The target is a SpoIIAA-like protein from Hymenobacter, and the binder is a 63-residue minibinder.

Target: MHSYLHHMADTHPSQFSNSVSTNASNFNFKNTAGGIKTDTRGYVRLTCYQSDPPSVARRELLDQVIAALQLTGWTKVLVDQRRQLPYSEQDEAWILLDWLPRAVTQSGYRHVAILPSSKHLVRLHTYHLQTEARARYRVVSRIFEEGEDAASAWLLT

Starting binder: MKYRKLTPEELEEFKPAAYRMLYEAFKEGEWEEAKALFAYLKSIGMSNEDFLELLERIAEKLQ

Structure prediction before any mutation:
């Protein structure tokens, strides 16, 4: 389902998201969990920081990925997890059961390149998300041990 | 919220990643991470038979 009815009304009420840019060419958000920027080549870049943020911050960060995709109309995301530390089972369950369905149904979340964490549990969580996203929603994703240049090149094909 | 258990086909695709992450944790002496990996793999549907196979491969590879 594509939610063209959701693109402006659902994701940036001015009362709740004053710290986030709503300009498509200049979308920029960050908090203690990470940062989001638009890349002029046509993909959203999510960077996960080396921190142990509260669940609220992580969930807000991921909701802003949806907002960025809605605002740009893009389908491509580069996820930089290289510095990401393990997060709770509750947060992983939320990502799989709540965030992922919304990312697919409320935005164009479709093509994902991932720079993997050095933490084995984070890598397994990412493999789990990759498996669910492909099986249930046909999201195409790849993990790039080779680095950012390979990931970006893949996204742009 | 609870994890969805993987189907047998999905588990077979997942096993190479599971093996590699467990092997690396053991090789590096990351015992707390290894324990967390075991708990996680069980929660998504990995059977005792799968664990025995993985552990045997890891033990053989380490020595």
């Amino acid at each position: 389902m594509h939610s063209y009815l959701h693109h402006m009304a659902d994701t940036h009420p001015s009362q709740f998201s004053n710290s986030v840019s709503t300009n498509a060419s200049n979308f920029n958000f960050k908090n203690t969990a990470g940062g989001i920027k638009t890349d002029t080549r046509g993909y959203v870049r999510l960077t996960c920081y080396q921190s142990d943020p509260p669940s609220v911050a992580r969930r807000e960060l991921l909701d802003q990925v949806i907002a960025a995709l809605q605002l740009t109309g893009w389908t491509k995301v580069l996820v930089d997890q290289r510095r990401q530390l393990p997060y709770s089972e509750q947060d992983e369950a939320w990502i799989l059961l709540d965030w992922l369905p919304r990312a697919v149904t409320q935005s164009g979340y479709r093509h994902v390149a991932i720079l993997p964490s050095s933490k084995h549990l984070v890598r397994l969580h990412t493999y789990h998300l990759q498996t669910e996203a492909r099986a249930r929603y046909r999201v195409v994703s790849r993990i790039f041990e080779e680095g950012e240049d390979a990931a970006s090149a893949w996204l742009l094909t | 919220m609870k994890y969805r258990k993987l189907t047998p086909e999905e588990l077979e695709e997942f096993k190479p990643a599971a093996y590699r992450m467990l092997y690396e944790a053991f090789k590096e002496g990351e015992w707390e991470e290894a324990k967390a990996l075991f708990a996680y793999l069980k929660s998504i549907g990995m059977s005792n038979e799968d664990f025995l196979e993985l552990l045997e491969r890891i033990a053989e590879k380490l020595q």

Structures and changes in binding alike come from a computational model that scores predicted interfaces; none of them is measured.

## Design 1: M21E

With M21E, the binder is predicted to bind the target much more tightly, so Glu21 enters the working design. Position 21 is in the middle of helix 1. Met21 lies against the target's His120, Arg123 and Leu124. Glu21 stays close to Arg123 and Leu124, reaches Tyr127 as well, and adds a salt bridge to Arg123 and a hydrogen bond to His120. The likely reason is charge: an acid answers the target's arginine, which a methionine cannot do.

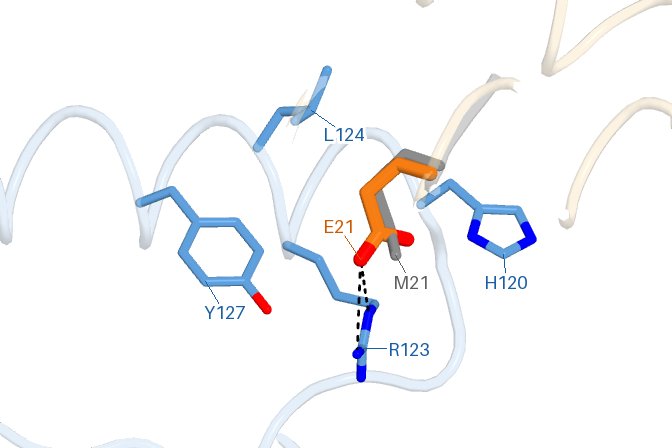
Close-up of M21E, with the old side chain in gray, the new one in orange and the target's His120, Arg123, Leu124 and Tyr127 in blue. These views use one predicted model apiece and draw its polar contacts as dashes; a bond that most other predictions lack is treated as absent in the text.

## Design 2: Y3R

If you make Y3R in this binder, predicted binding to the target goes up, and Arg3 is carried forward. Residue 3 sits in the loop before helix 1. Tyr3 touches the target's Glu89, Glu92, Ala93 and His128, with a hydrogen bond to Glu92. Arg3 gives up the contacts with Ala93 and His128 but forms salt bridges with both glutamates. Two acids side by side probably suit a positive charge better than a neutral ring.

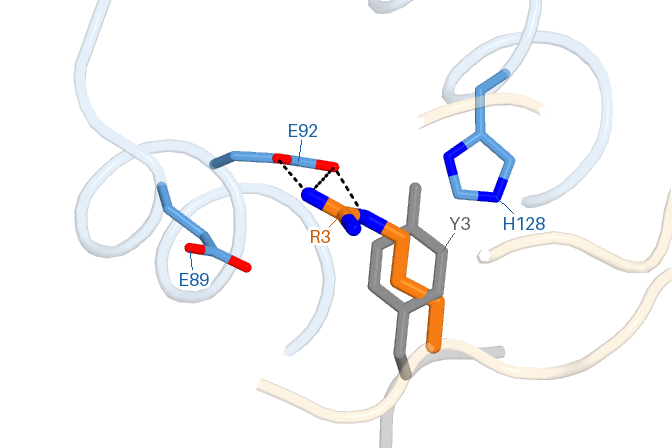
Close-up of Y3R, with the old binder laid onto the new pose and the target's Glu89, Glu92 and His128 shown.

## Design 3: L37I

In terms of predicted binding, L37I is a step backward from the running best, and Leu37 stays. This position is on helix 2, facing the target's His120, Leu121 and Leu124. Ile37 touches the same three residues, so the contacts at this position do not explain the drop. Isoleucine is as greasy as leucine but branches closer to the backbone, and that difference in shape may fit less well here.

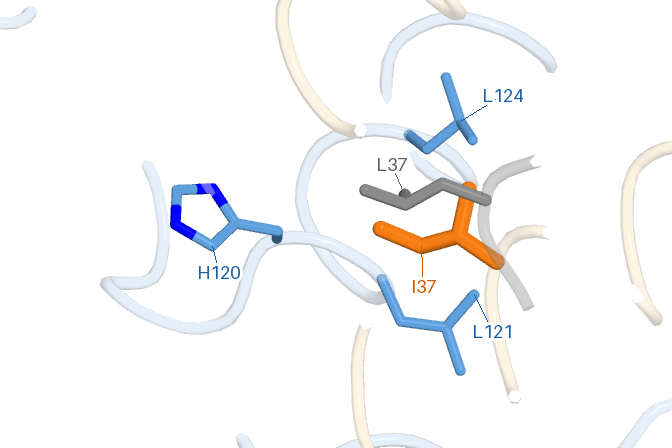
Close-up of L37I beside the target's His120, Leu121 and Leu124.

## Design 4: L6K + A17N + E21D

In this model, L6K + A17N + E21D appears to leave the binder much worse at binding the target, and the working design is unchanged. In the loop, Leu6 has only slight contact with the target; Lys6 gains a salt bridge to Glu132 and hydrogen bonds to His128 and Thr131. On helix 1, Asn17 still touches Tyr127, as Ala17 does. Asp21 keeps the hydrogen bond to His120 and adds one to Tyr127, but loses the salt bridge to Arg123. That loss, from a shorter acid, may weigh more than the new polar contacts, though the three substitutions are not tested apart.

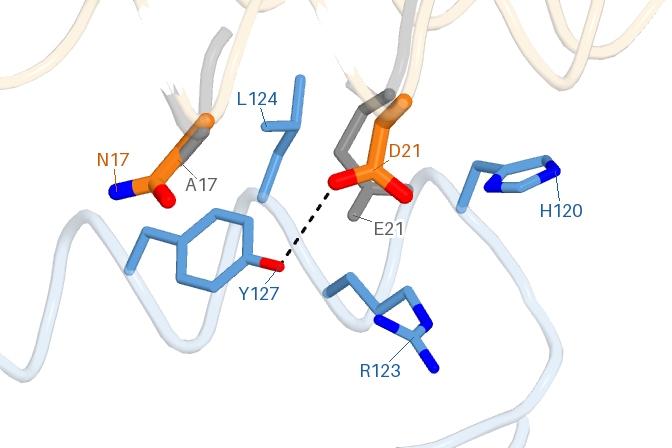
Close-up of E21D and A17N near the target's His120, Arg123, Leu124 and Tyr127.

## Design 5: R3Q + E21Q + I44V

With R3Q + E21Q + I44V, the binder is predicted to bind the target much less tightly, and none of the three is kept. Gln3 holds a hydrogen bond to the target's Glu92 but has no salt bridge to Glu89 or Glu92. Gln21 still bonds to His120 and lies against Arg123, again without the salt bridge. On helix 2, the smaller Val44 loses Ile44's contact with His128. Glutamine is polar but uncharged, so the lost charge pairs are a likely part of the cost; how much each substitution contributes is unknown.

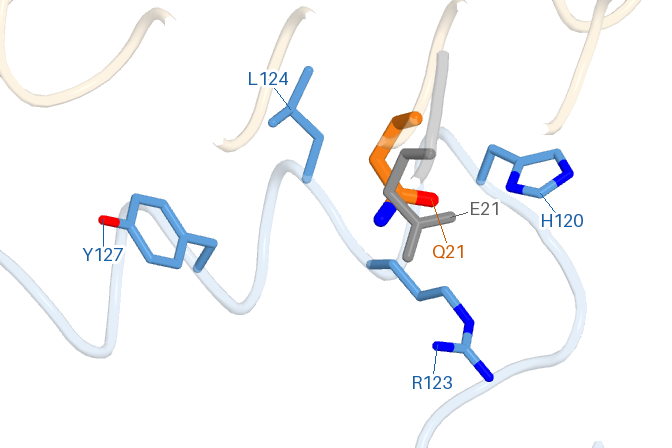
Close-up of E21Q with the target's His120, Arg123, Leu124 and Tyr127.

## Design 6: E33R

If you make E33R in this binder, predicted binding to the target goes down sharply, and Glu33 stays. Residue 33 is on helix 2. The Glu33 side chain hydrogen-bonds to the target's backbone at His120 and Leu121 and rests against His120. Arg33 has none of these contacts and instead sits near Lys119. Two positive charges close together repel, which probably adds to the loss of the hydrogen bonds.

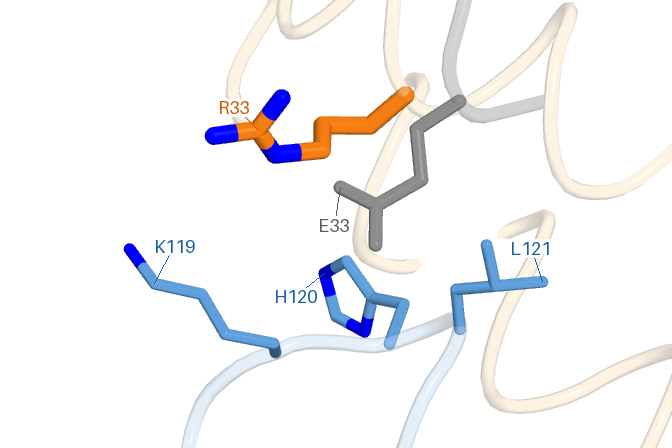
Close-up of E33R near the target's Lys119, His120 and Leu121.

## Design 7: E10Q

In terms of predicted binding, E10Q is a step backward from the running best, and Glu10 stays. Position 10 is on helix 1, where Glu10 lies against the target's Thr131. Gln10 loses that contact and only grazes Glu132. Removing a negative charge near Glu132 might be expected to help, yet the prediction goes the other way. The lost contact with Thr131 may contribute, but it is a small change and does not fully explain the result.

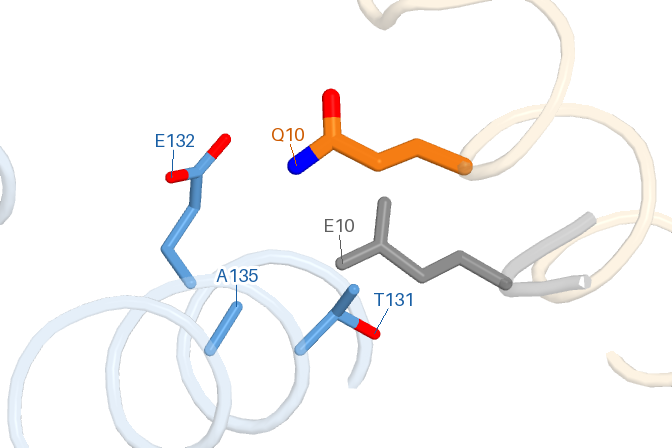
Close-up of E10Q with the target's Thr131, Glu132 and Ala135.

## Design 8: A25S + L37M

In this model, A25S + L37M appears to leave the binder better at binding the target, and both substitutions join the working design. Ser25, on helix 1, touches the target's His120 just as Ala25 does. Met37 meets the same His120, Leu121 and Leu124 as Leu37. Nearby, the binder's Glu33 picks up contacts with Lys119 and Leu121. Methionine is long, flexible and greasy, which may suit this patch, but the pair is not separated, so neither substitution can claim the gain.

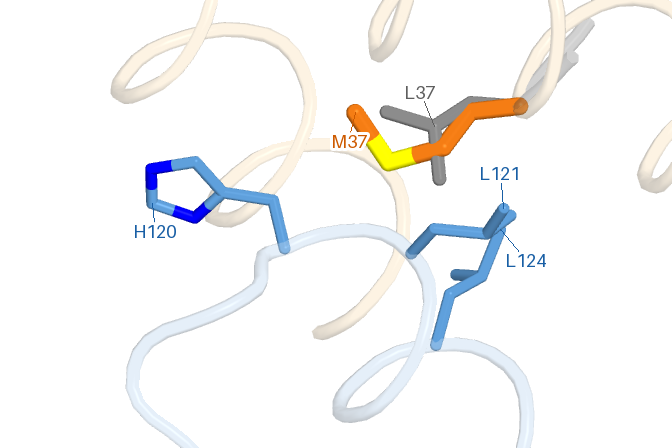
Close-up of L37M against the target's His120, Leu121 and Leu124.

## Design 9: A18G

With A18G, the binder is predicted to bind the target less tightly, and Ala18 stays. This helix 1 position makes only slight contact with the target's Leu124, before and after. Elsewhere, the binder's Glu33 loses its contact with Lys119 and Ala36 loses Leu121, while other residues gain contacts. The direct contacts do not explain the drop. Glycine makes helices more flexible, so a less firmly held helix 1 is a plausible cause.

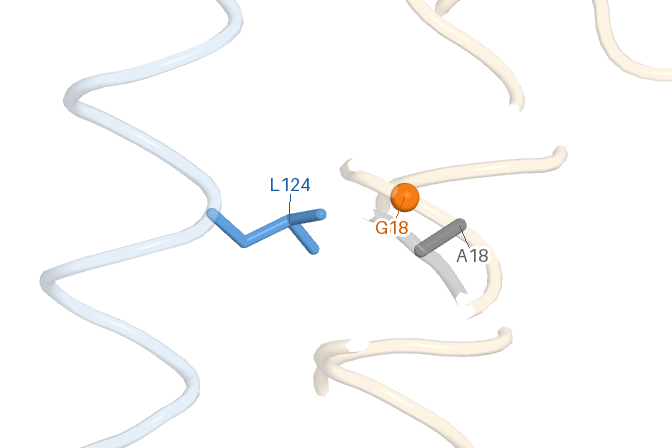
Close-up of A18G near the target's Leu124.

## Design 10: M37F

If you make M37F in this binder, predicted binding to the target goes down, and Met37 stays. Phe37 still touches the target's His120, Leu121 and Leu124. The change shows next door, where the binder's Glu33 loses its contacts with the side chains of Lys119 and His120 and its hydrogen bond to the His120 backbone. A bulky, rigid ring may disturb its surroundings where a flexible methionine does not.

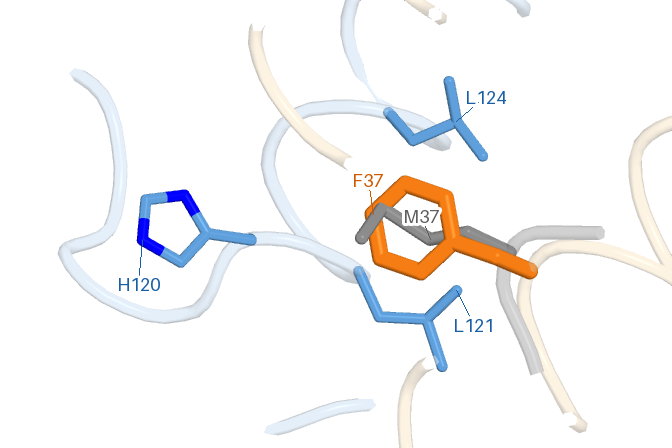
Close-up of M37F with the target's His120, Leu121 and Leu124.

## Design 11: E28I + Y40K

In terms of predicted binding, E28I + Y40K is neither a gain nor a loss relative to the running best, and neither substitution is carried forward. At the end of helix 1, Ile28 loses Glu28's hydrogen bond to the target's His120. On helix 2, Tyr40 hydrogen-bonds to Glu92 and His128; Lys40 has a salt bridge to Glu92 and hydrogen bonds to His125 and His128. A loss at one position may offset a gain at the other, but the pair cannot show this.

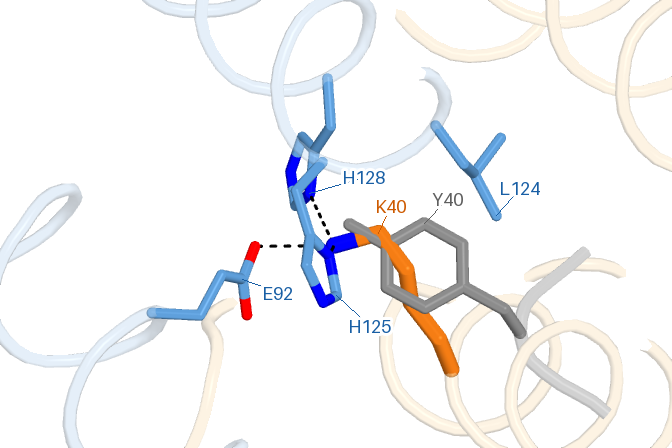
Close-up of Y40K among the target's Glu92, Leu124, His125 and His128.

## Design 12: L54M

In this model, L54M appears to leave the binder no better or worse at binding the target, and Leu54 stays. Position 54 is on helix 3, away from the interface, and neither side chain has a lasting contact with the target. Swapping one greasy residue for another there gives little reason to expect a change.

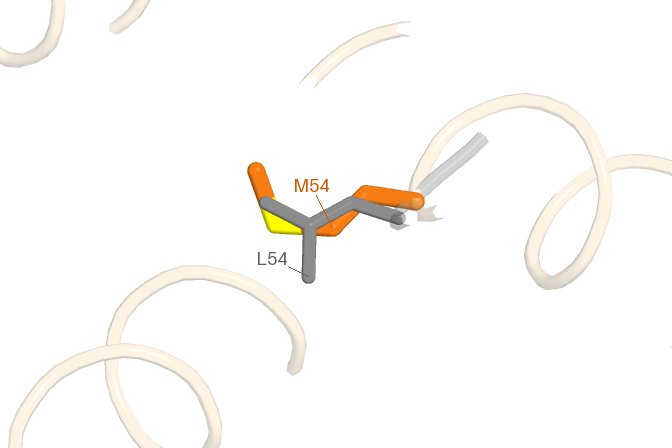
Close-up of L54M, with no target residue near enough to be drawn.

## Design 13: E24V + M37N

With E24V + M37N, the binder is predicted to bind the target much less tightly, and the working design is unchanged. Val24, on helix 1, still touches the target's His120, as Glu24 does. Asn37 keeps only Leu124 of the three residues that Met37 covers, losing His120 and Leu121. The binder's Glu28 also loses its hydrogen bond to His120. A short, polar asparagine is probably a poor match for a largely greasy patch, although E24V may share the blame.

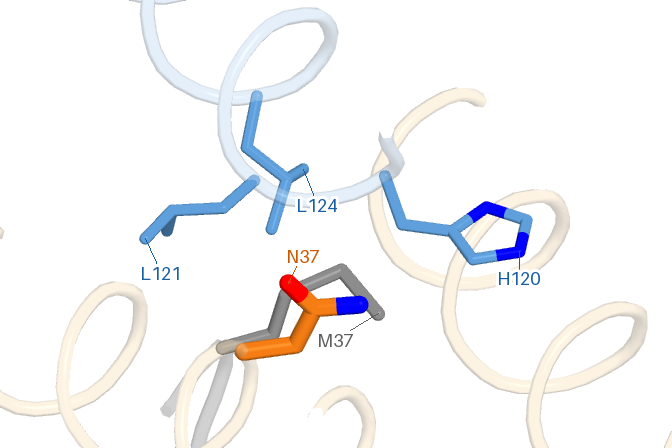
Close-up of M37N with the target's His120, Leu121 and Leu124.

## Design 14: R20K

If you make R20K in this binder, predicted binding to the target stays put, and Arg20 remains. On helix 1, Arg20 hydrogen-bonds to the target's Tyr127 but sits near Arg123, a like charge. Lys20 is still near Arg123, and it exchanges the Tyr127 bond for a salt bridge to Glu145. The positive charge is kept and one polar contact replaces another, which fits an even result.

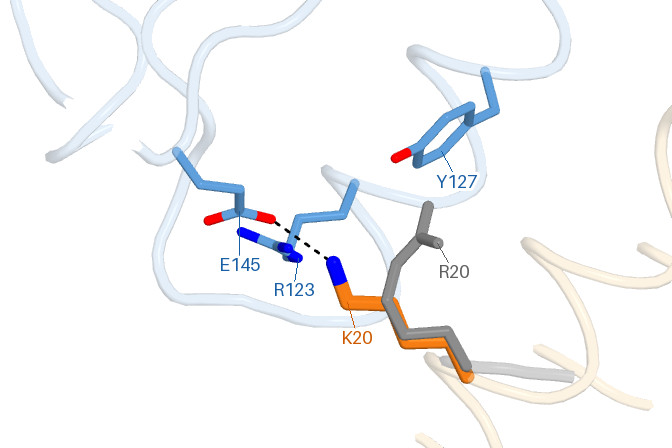
Close-up of R20K near the target's Arg123, Tyr127 and Glu145.

## Design 15: S25A + E33D

In terms of predicted binding, S25A + E33D is neither a gain nor a loss relative to the running best, and the working design keeps Ser25 and Glu33. Ala25 has only slight contact with the target's His120. Asp33 loses Glu33's hydrogen bonds to the backbone of His120 and Leu121 and comes only loosely near Lys119. So many lost contacts at no predicted cost suggest that they matter less than they appear to. Asp33 does keep the negative charge near Lys119.

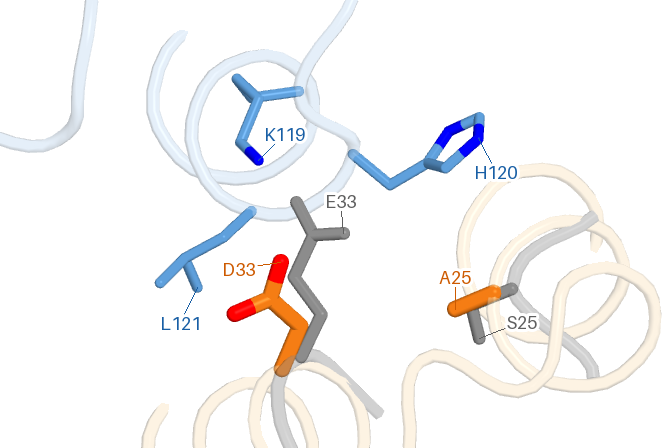
Close-up of E33D and S25A near the target's Lys119, His120 and Leu121.

## Design 16: F14M + E33D + Y40L

In this model, F14M + E33D + Y40L appears to leave the binder better at binding the target, and all three enter the working design. On helix 1, Met14 keeps Phe14's contacts with the target's Tyr127 and His128 but drops Leu124. Asp33 touches only Leu121. Leu40 gives up Tyr40's hydrogen bonds to Glu92 and His128 and rests on Leu124 and His125. The contacts, fewer overall, do not explain the gain. One possibility is that a greasy side chain at 40 avoids the cost of burying a polar group, but the three are not separated.

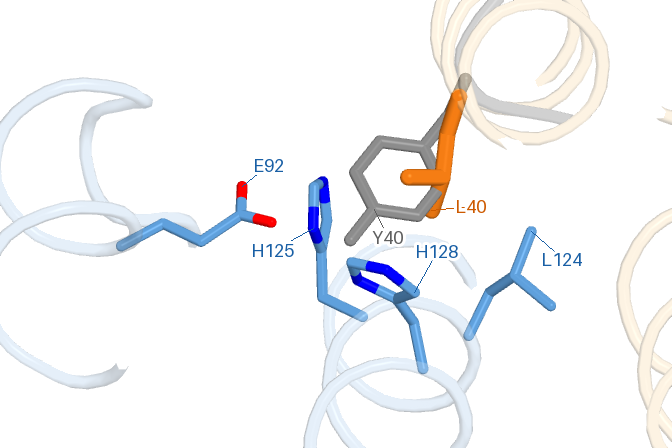
Close-up of Y40L with the target's Glu92, Leu124, His125 and His128.

## Design 17: M37I + L40Y

With M37I + L40Y, the binder is predicted to bind the target less tightly, and Met37 and Leu40 stay. Ile37 touches the same His120, Leu121 and Leu124 of the target. Tyr40 regains its hydrogen bonds to Glu92 and His128, so the interface gains polar contacts and still scores lower. Isoleucine also does worse than leucine at 37 when changed alone, so its shape may be part of the problem here, with Tyr40 a possible second cause.

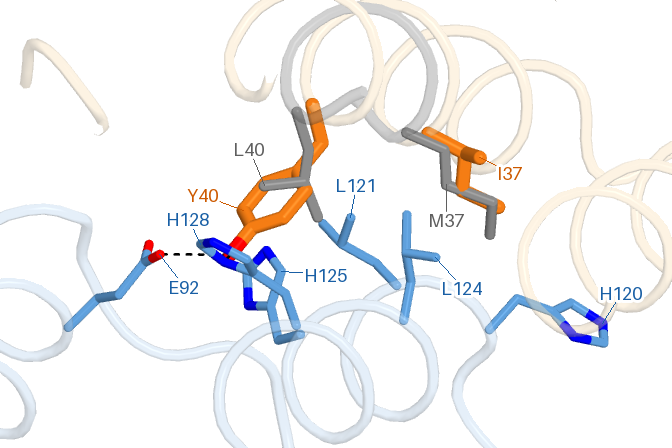
Close-up of L40Y and M37I with the target's Glu92, His120, Leu121, Leu124, His125 and His128.

## The best design

The best design is the one with F14M + E33D + Y40L, which also carries M21E, Y3R, A25S and L37M. It is predicted to bind much more tightly than the starting binder.

Final binder: MKRRKLTPEELEEMKPAAYRELYESFKEGEWEDAKAMFALLKSIGMSNEDFLELLERIAEKLQ

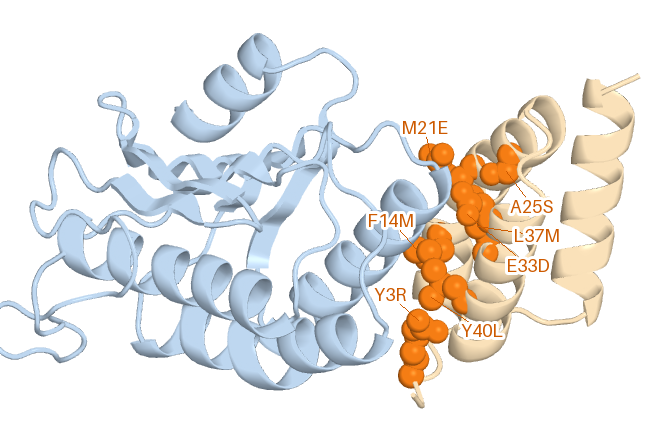
The whole final complex, with the target in pale blue, the binder in pale orange and the side chains that differ from the start as orange spheres.

## What this target wants from a binder

The predictions favor matching charge at two places. Position 3 wants a positive side chain facing the target's Glu89 and Glu92, and arginine beats tyrosine there on its own. Position 21 wants glutamate facing Arg123 and His120, and it beats methionine on its own. Glutamine at both, or aspartate at 21, appears only in combinations that score much worse.

Position 37 wants a flexible, greasy side chain over His120, Leu121 and Leu124. Methionine is the best supported; phenylalanine scores lower, isoleucine does so in both of its trials, and asparagine appears in a much weaker pair. At 33, avoid a positive charge near Lys119; aspartate is acceptable. Position 40 tolerates tyrosine, lysine or leucine, with leucine part of the best design. Position 20 accepts either arginine or lysine, while glycine at 18 and glutamine at 10 are best avoided.

Extra hydrogen bonds are a poor guide by themselves: several designs gain them and are still predicted to bind no better, or worse.